The binder covered a surface of the Aeromonas schubertii 2-iminobutanoate/2-iminopropanoate deaminase made of helices and neighbouring loops, where charged side chains lay among nonpolar ones. It was an antibody Fv, with a heavy and a light variable domain.

Target sequence: MVAGGVKEQAEQCLKNIKAIIESVDHVIDDVVKVNVFLKNIEDIDAVNEVYATFFPGGVPARRIVGVSALPKDALVQIDVVVSNAEGTPPQA

Starting design: VH: EVQLVESGGGLVQPGGSLRLSCAASGFDFYYSGIHWVRQAPGKGLEWVASIYISFGKIYYADSVKGRFTISADTSKNTAYLQMNSLRAEDTAVYYCARDEFDPDTGQNTLAYWGQGTLVTVSS VL: DIQMTQSPSSLSASVGDRVTITCRASQSINRNLAWYQQKPGKAPKLLIYSASTLQSGVPSRFSGSRSGTDFTLTISSLQPEDFATYYCQQRHRGYLTFGQGTKVEIK

This is the structural model for those sequences.
């Protein structure tokens, strides 16, 4: 579990996703959909600040939902769908 | 208030080098996309380079790739453009710009600009 | 590479005229197009993003539209302060491209 607040957790999720995407010879700009799950929906502005620079070349379809709980008491969870036959979304 | 102040422009000979600075304030520099856009005298806008600081993503226009290097120093809230092997066609006003994100449209746009710094490459 | 073809390169108009400027993308860019205004000696100013969304503080006489890969900036009633050069700009996979510009002059 990444220590820190929702911004630090979101950044770590996205860095983990970046590493996974790059390990299969894709780039972040190949992401076509993003799901963001928040323990506290009030954290959406903080996550948006981190999120905004992760997708510099194009904005994929995005869904943000509030949830009652996340594994290991996380504040945020993010998964993505990648183009070019990536069938299973990477999850951080 | 968001501010971007470019500096480091000047006169340089062809083949020379120059480093531009973009001092930033009024926003979270670490979670920013910073861009250099140039404009030759009497000409249109030309994108040069971009850095998305927190994720270390860097992009260059083909016209400067291999000659220019964009970087950022988060301890100084400053982005840099190191320009090497300068040519006469690099003569321009160089602007620094910062993205603003609109969550409703999901778009980053160049909403904030500095006033520019002039680079002249001539013998 | 996505190319942006902006037209016209210049136009002359009178105060009160309706002015239309067009950008065409060489391939689909969805709605990822912005319009900027630049006055002599000044930095560009964002007018419109996402093809048709007006930036905060920009007068409502400015509007943007899209039909496929054709994008249009319209000034419904030209004002004296609207003399400037206008640029479209797109972003695709981290690469930014500006149109070549349209200079709007008073007759």
């Amino acid at each position: 579990m990444v220590a820190g607040g929702v911004k630090e957790q979101a950044e770590q999720c996205l860095k983990n996703i970046k590493a996974i995407i790059e390990s299969v010879d894709h780039v972040i700009d190949d992401v076509v959909k993003v799901n963001v799950f928040l323990k506290n929906i009030e954290d959406i502005d903080a996550v948006n600040e981190v999120y905004a620079t992760f997708f510099p070349g194009g904005v994929p379809a995005r869904r943000i939902v509030g949830v009652s709980a996340l594994p290991k008491d996380a504040l945020v969870q993010i998964d993505v769908v990648v183009s070019n036959a990536e069938g299973t979304p990477p999850q951080a | 208030e968001v501010q971007l102040v470019e500096s480091g422009g000047g006169l340089v000979q062809p083949g020379g080098s120059l480093r531009l600075s973009c001092a930033a304030s009024g926003f979270d520099f670490y979670y920013s996309g910073i861009h250099w856009v140039r404009q030759a005298p009497g000409k249109g806008l030309e994108w040069v380079a971009s850095i998305y600081i927190s994720f270390g993503k860097i992009y260059y226009a083909d016209s400067v790739k291999g000659r220019f290097t964009i970087s950022a120093d988060t301890s100084k809230n400053t982005a840099y453009l190191q320009m090497n092997s300068l040519r006469a066609e690099d003569t321009a006003v160089y602007y620094c710009a910062r993205d603003e994100f609109d969550p409703d449209t999901g778009q980053n746009t160049l909403a904030y600009w500095g006033q520019g710094t002039l680079v002249t490459v001539s013998s | 590479d996505i190319q942006m073809t902006q037209s016209p390169s210049s136009l002359s108009a009178s105060v009160g005229d309706r002015v239309t400027i067009t950008c065409r993308a060489s391939q689909s860019i969805n709605r990822n197009l912005a319009w900027y205004q630049q006055k002599p000696g000044k930095a560009p100013k964002l007018l419109i993003y996402s093809a048709s969304t007006l930036q905060s503080g920009v007068p409502s006489r400015f509007s943007g539209s899209r039909s496929g890969t054709d994008f249009t900036l319209t000034i419904s009633s030209l004002q004296p302060e609207d003399f400037a050069t206008y640029y479209c700009q797109q972003r695709h996979r981290g690469y930014l491209t500006f149109g070549q510009g349209t200079k709007v002059e008073i007759k």

Residues were numbered sequentially along each chain, without an antibody numbering scheme. All structures, and every judgment that binding rose, fell or held steady, came from computation rather than experiment. Each design was built on and compared with the reference, meaning the best design so far, which at first was the starting one.

## Design 1: light R91T

Light R91, in CDR-L3, lay against target P56 and hydrogen-bonded to its backbone. With the substitution R91T, predicted affinity sank far below that of the reference.

No reliable complex could be modelled, so the new contacts were unknown. Threonine is much shorter than arginine and plausibly could not reach the target backbone.

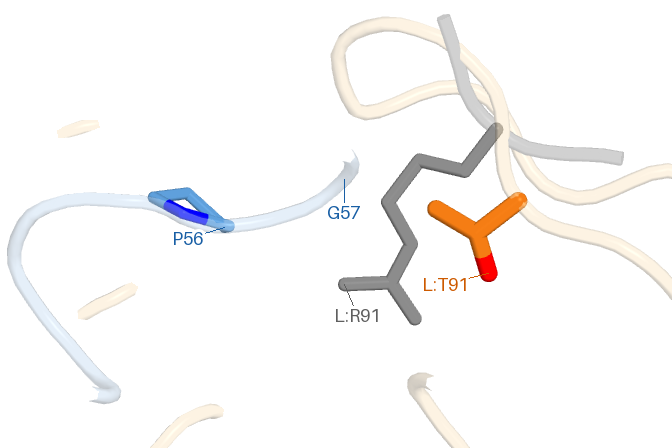
Light R91T near target P56 and G57, with the old side chain gray, the new one orange and target residues blue. Throughout, dashed lines are the polar contacts of just the one model drawn; the text goes by what most predictions agree on, which may be fewer bonds.

## Design 2: light R91Y

The same arginine, with its hydrogen bond to target P56, was next replaced by tyrosine. The R91Y variant was predicted to bind less avidly than the reference.

The tyrosine found no consistent partner. Heavy F101 gained contact with target R62, but light R93 lost its salt bridge to target D30. Neither a short nor an aromatic side chain seemed able to substitute for the flexible reach of arginine, so R91 stayed.

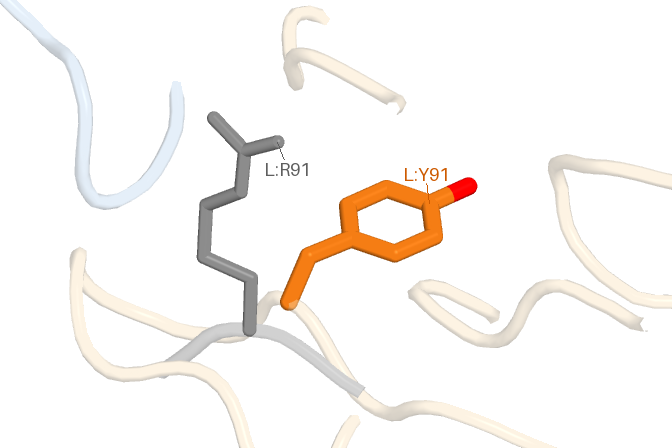
Light R91Y, with the old binder superimposed on the new pose and no target residue near enough to draw.

## Design 3: heavy Y31I and G106V

Heavy Y31, in CDR-H1, rested against target K7, E49 and V50 and hydrogen-bonded to E11. Heavy G106, in CDR-H3, only grazed target V59. In silico, the affinity of the Y31I and G106V variant declined sharply relative to the reference.

The complex could not be placed with confidence. Isoleucine lacks tyrosine's ring and hydroxyl, and valine restricts a backbone that glycine leaves flexible. Either substitution could have been responsible.

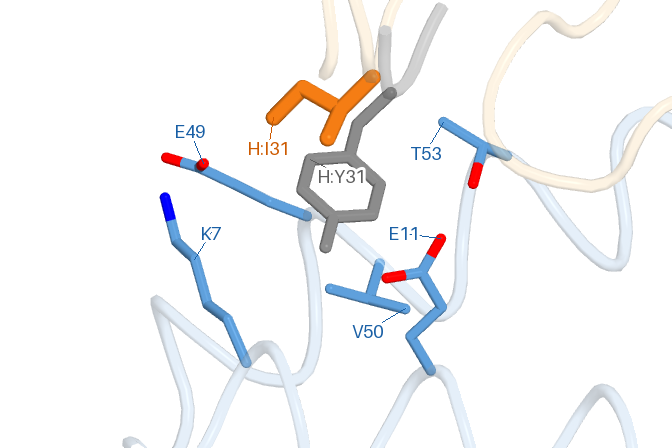
Heavy Y31I beside target K7, E11, E49, V50 and T53.

## Design 4: heavy Y31R and G106Y

This design put arginine in place of the heavy tyrosine that bonded to target E11, and tyrosine in place of the heavy glycine near target V59. The predicted verdict was that the pair strongly destabilized binding.

Again no trustworthy arrangement emerged. Arginine might have suited the target's glutamates, but it would also have faced target K7. Both designs removed heavy Y31 and G106 together, so neither showed which mattered more.

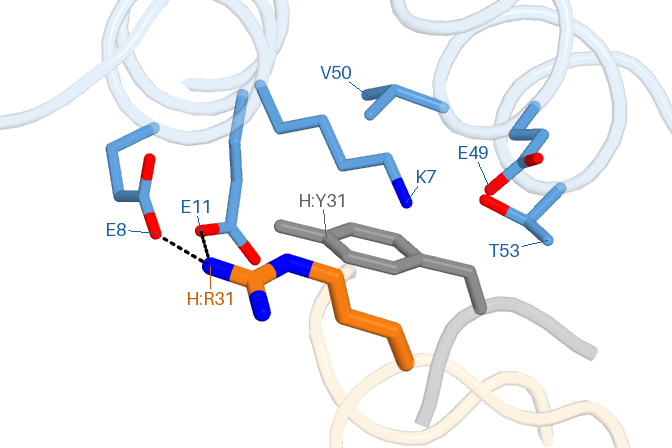
Heavy Y31R beside target K7, E8, E11, E49, V50 and T53.

## Design 5: heavy G33S and N108L

Heavy G33 lightly touched target T53, while heavy N108, in CDR-H3, hydrogen-bonded to the backbone of target A52. With G33S and N108L, modelled affinity rose above that of the reference.

The serine remained at the fringe of T53. The leucine gave up the hydrogen bond and settled against A52 and T53, while heavy F55 lost contact with T53. Covering these small helical side chains may have been worth more than an exposed hydrogen bond, although the serine could also have helped. Both substitutions were carried forward.

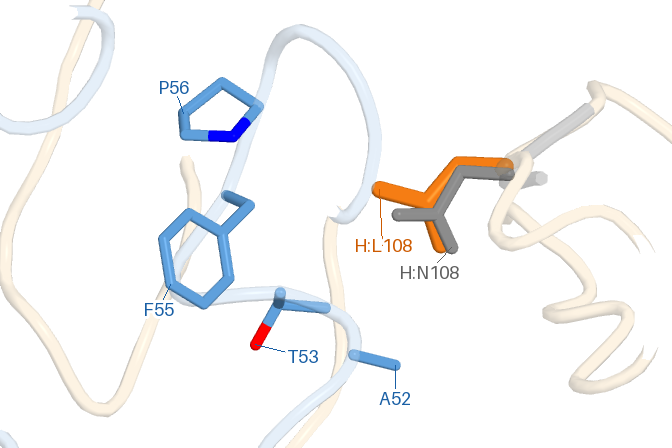
Heavy N108L beside target A52, T53, F55 and P56.

## Design 6: heavy F55P and K57L

In CDR-H2, heavy F55 lay across target E11, L14, K15, V50 and F54, and heavy K57 just reached target K18. The F55P and K57L variant was predicted to bind more avidly than the reference.

The proline sat against target T53 and F54, the leucine met target K18 and P56, and heavy S54 gained a hydrogen bond to target E11. Proline may have steadied the loop, while leucine replaced a positive charge near K18 with a nonpolar surface. This design became the reference.

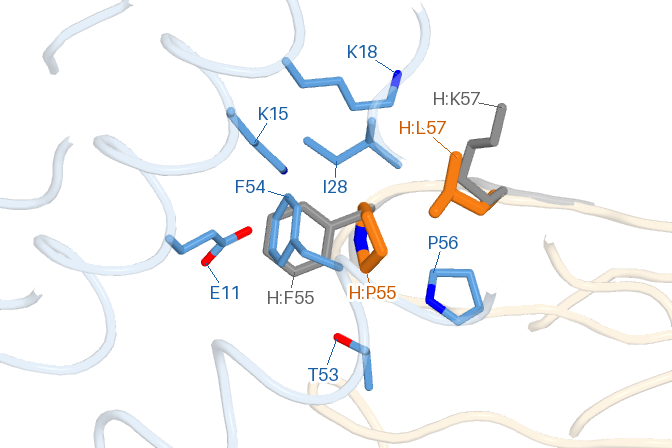
Heavy F55P and K57L among target E11, K15, K18, I28, T53, F54 and P56.

## Design 7: heavy Q107E

Heavy Q107, in CDR-H3, had no lasting contact with the target. In silico, the affinity of the Q107E variant improved over the reference.

The glutamate leaned on target V59, and the backbone of heavy P103 gained a hydrogen bond to target R62. No salt bridge appeared for the new charge, so the benefit may have come from a better-seated loop. The substitution was kept.

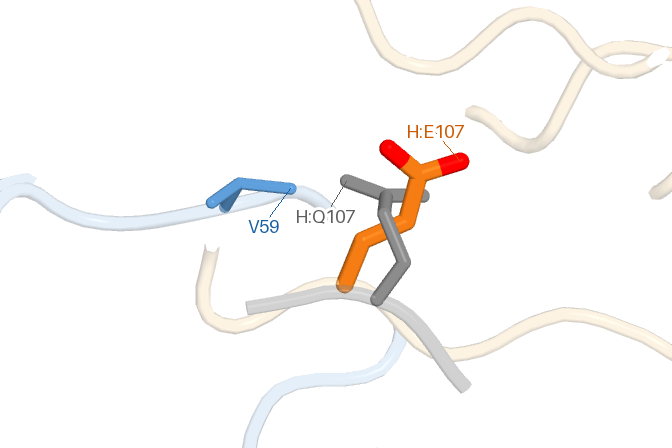
Heavy Q107E beside target V59.

## Design 8: heavy S32T and F101H

Heavy S32 brushed target T53, and heavy F101, in CDR-H3, nestled against target N48, Y51 and A52. Together, S32T and F101H were predicted to be strongly destabilizing for binding.

The binder shifted, leaving the threonine and histidine in faint contact with target I20 and N16, respectively. The heavy P103 bond to target R62 and the light R93 salt bridge to target D30 both disappeared. A more polar ring may have failed to anchor the loop, but the threonine's share was unknown.

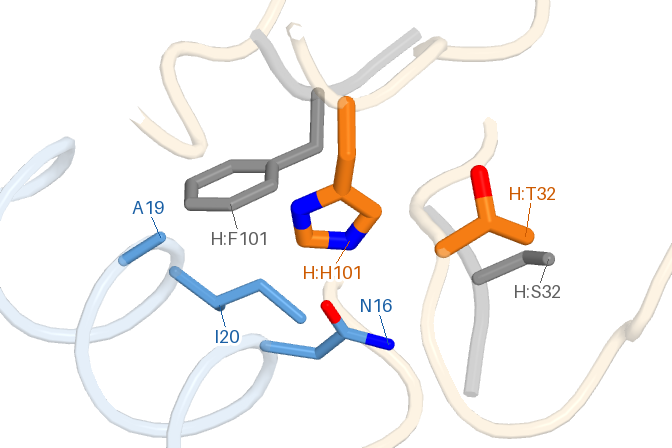
Heavy F101H and S32T near target N16, A19 and I20, with the old binder superimposed on the new pose.

## Design 9: heavy P55F

Heavy P55, which rested on target T53 and F54, was returned to phenylalanine while heavy L57 remained. The variant's computed affinity fell below that of the reference.

The ring again spread over target E11, L14, K15, V50 and F54, and CDR-H3 gained contacts with target V59. However, heavy Y30 and S54 lost hydrogen bonds to target K15, and heavy F101 left target Y51. This single substitution showed that proline itself was favored, probably because a compact residue let its neighbours approach the target.

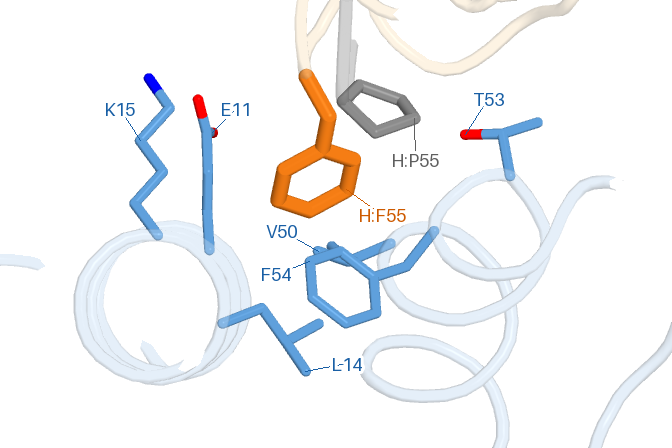
Heavy P55F among target E11, L14, K15, V50, T53 and F54.

## Design 10: heavy P55R

The same proline beside target T53 and F54 was changed to arginine. The P55R variant was expected to bind far less avidly than the reference.

No dependable structure of the complex resulted. Like phenylalanine, arginine added bulk and removed proline's backbone constraint, and its charge may also have been repelled by target K15 and K18.

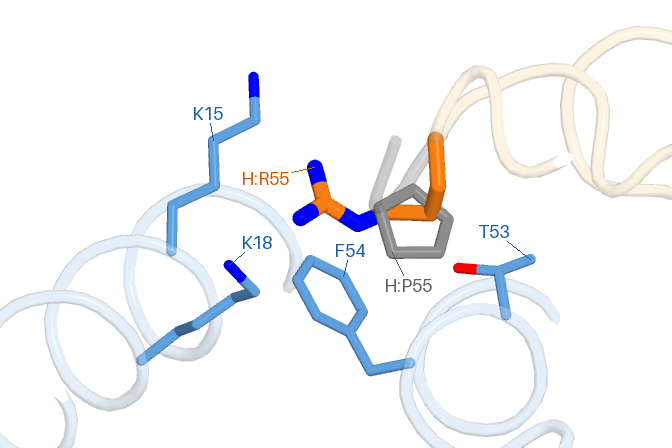
Heavy P55R near target K15, K18, T53 and F54.

## Design 11: heavy P55Y and G106M

Tyrosine replaced the heavy proline on target T53 and F54, and methionine replaced the heavy glycine at the edge of target V59. In silico, affinity declined steeply relative to the reference.

The tyrosine contacted target L14, K15, T53 and F54 and hydrogen-bonded to the V50 backbone, while the methionine reached target Y51 and R62. Meanwhile heavy S54, F101 and P103 lost their hold on target K15, Y51 and R62, respectively. The larger side chains seemed to win contacts at their neighbours' expense, though their effects could not be separated.

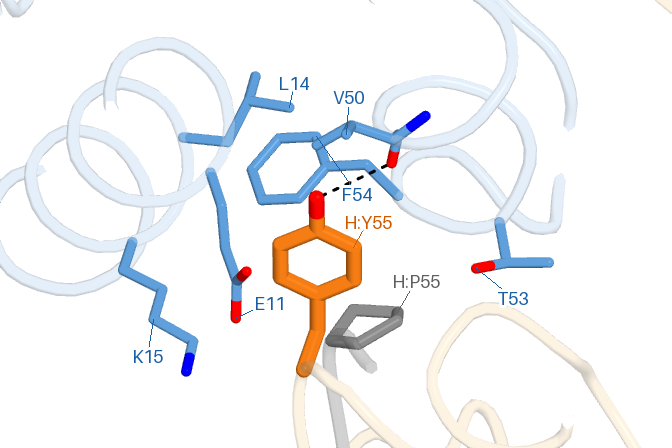
Heavy P55Y among target E11, L14, K15, V50, T53 and F54.

## Design 12: heavy F101N and light R93Y

Heavy F101 covered target N48, Y51 and A52. Light R93, in CDR-L3, formed a salt bridge with target D30, lay along D29 and bonded to its backbone, and made a backbone-to-backbone hydrogen bond with G57. The computed verdict on F101N with R93Y was a severe destabilization of binding.

The model gave no convincing placement. The design had removed both an aromatic contact and a complementary charge, and either loss might have sufficed.

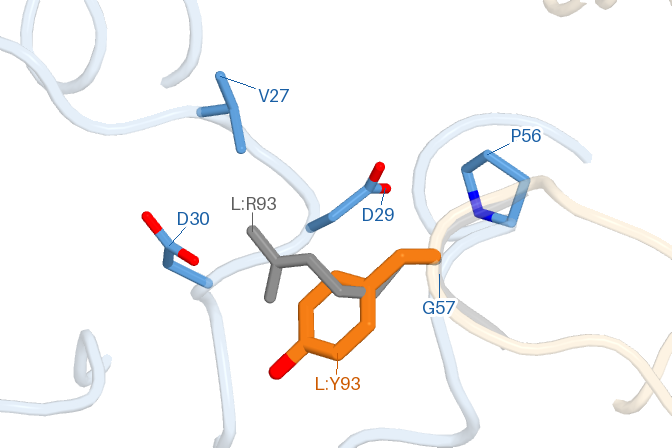
Light R93Y near target V27, D29, D30, P56 and G57, with the variant superimposed on the earlier design's pose.

## Design 13: heavy S33L and light R93K

Heavy S33 skimmed target T53, while light R93 engaged target D29, D30 and G57. With S33L and R93K, predicted affinity dropped far below that of the reference.

The leucine pressed against T53, but the lysine only grazed D29 and G57. Heavy P103, E107 and L108 lost contacts with target R62, V59 and A52, respectively, despite gains by heavy Y31 and F101. Lysine kept the charge but apparently could not reproduce arginine's hydrogen bonding, and the leucine may also have crowded CDR-H3.

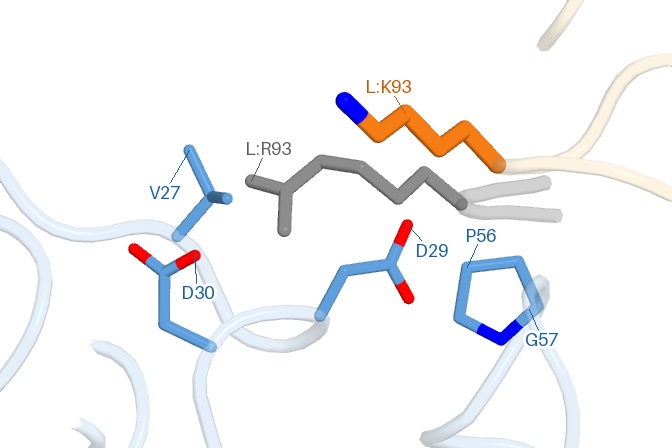
Light R93K near target V27, D29, D30, P56 and G57.

## Design 14: light R91P and R93A

In this reference, light R91 only brushed target P56, whereas light R93 held target D29, D30 and G57. The R91P and R93A variant was predicted to bind much less avidly than the reference.

The proline made only slight contact with P56 and G57, and the alanine with D29 and G57. Some heavy-chain contacts formed, but heavy P103 and E107 let go of target R62 and V59. The missing salt bridge was a plausible cause, as was distortion of CDR-L3 by proline.

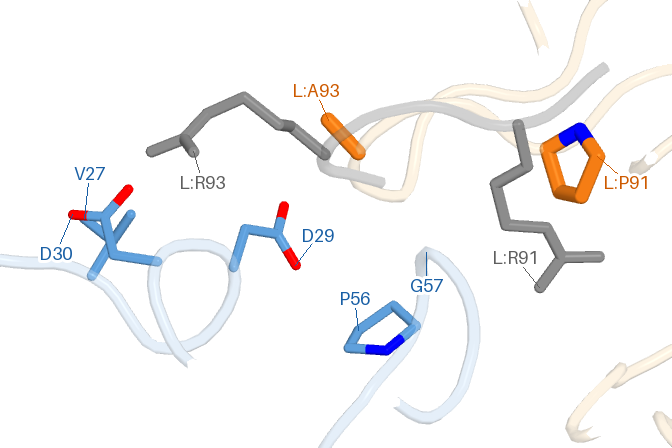
Light R93A and R91P near target V27, D29, D30, P56 and G57.

## Design 15: heavy T105S

Heavy T105, in CDR-H3, made only glancing contact with target V59. In silico, the affinity of the T105S variant was on par with the reference.

Serine touched V59 just as lightly, suggesting that the lost methyl group had done little at the interface. The reference was unchanged.

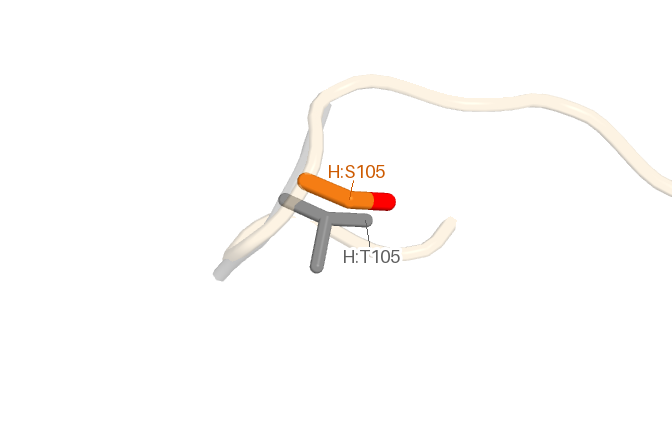
Heavy T105S, with no target residue near enough to draw.

## What the predictions favored

The best was design 7, carrying heavy G33S, F55P, K57L, Q107E and N108L. Its interface was modelled with confidence, and it was predicted to bind far better than the starting design.

Final design: VH: EVQLVESGGGLVQPGGSLRLSCAASGFDFYYSSIHWVRQAPGKGLEWVASIYISPGLIYYADSVKGRFTISADTSKNTAYLQMNSLRAEDTAVYYCARDEFDPDTGELTLAYWGQGTLVTVSS VL: DIQMTQSPSSLSASVGDRVTITCRASQSINRNLAWYQQKPGKAPKLLIYSASTLQSGVPSRFSGSRSGTDFTLTISSLQPEDFATYYCQQRHRGYLTFGQGTKVEIK

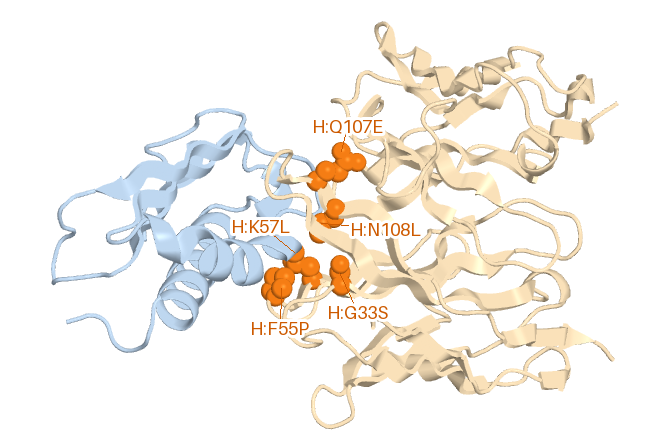
The final complex, with the target pale blue, the binder pale orange and side chains that differ from the start shown as orange spheres.

The predictions favored aromatic residues on the target's helices: heavy Y31 over target K7, E11, E49 and V50, and heavy F101 over N48, Y51 and A52. At the target's loops they favored arginine, with light R93 at D29 and D30 and light R91 near P56. Of these four, only R91 was tested alone.

Between those anchors, the preferred design had a compact proline at heavy 55 against target T53 and F54. It had leucines at heavy 57, against target K18, I28 and P56, and at heavy 108, against A52. Glutamate at heavy 107 was preferred to glutamine beside target V59, while heavy 105 accepted threonine or serine.

The predictions argued against large side chains at heavy 55 and against replacing either CDR-L3 arginine. Enlarging heavy G106 or S33 was also suspect, though neither was tried in isolation. Additional contacts from a bulky residue were no sign of improvement when the surrounding hydrogen bonds were lost.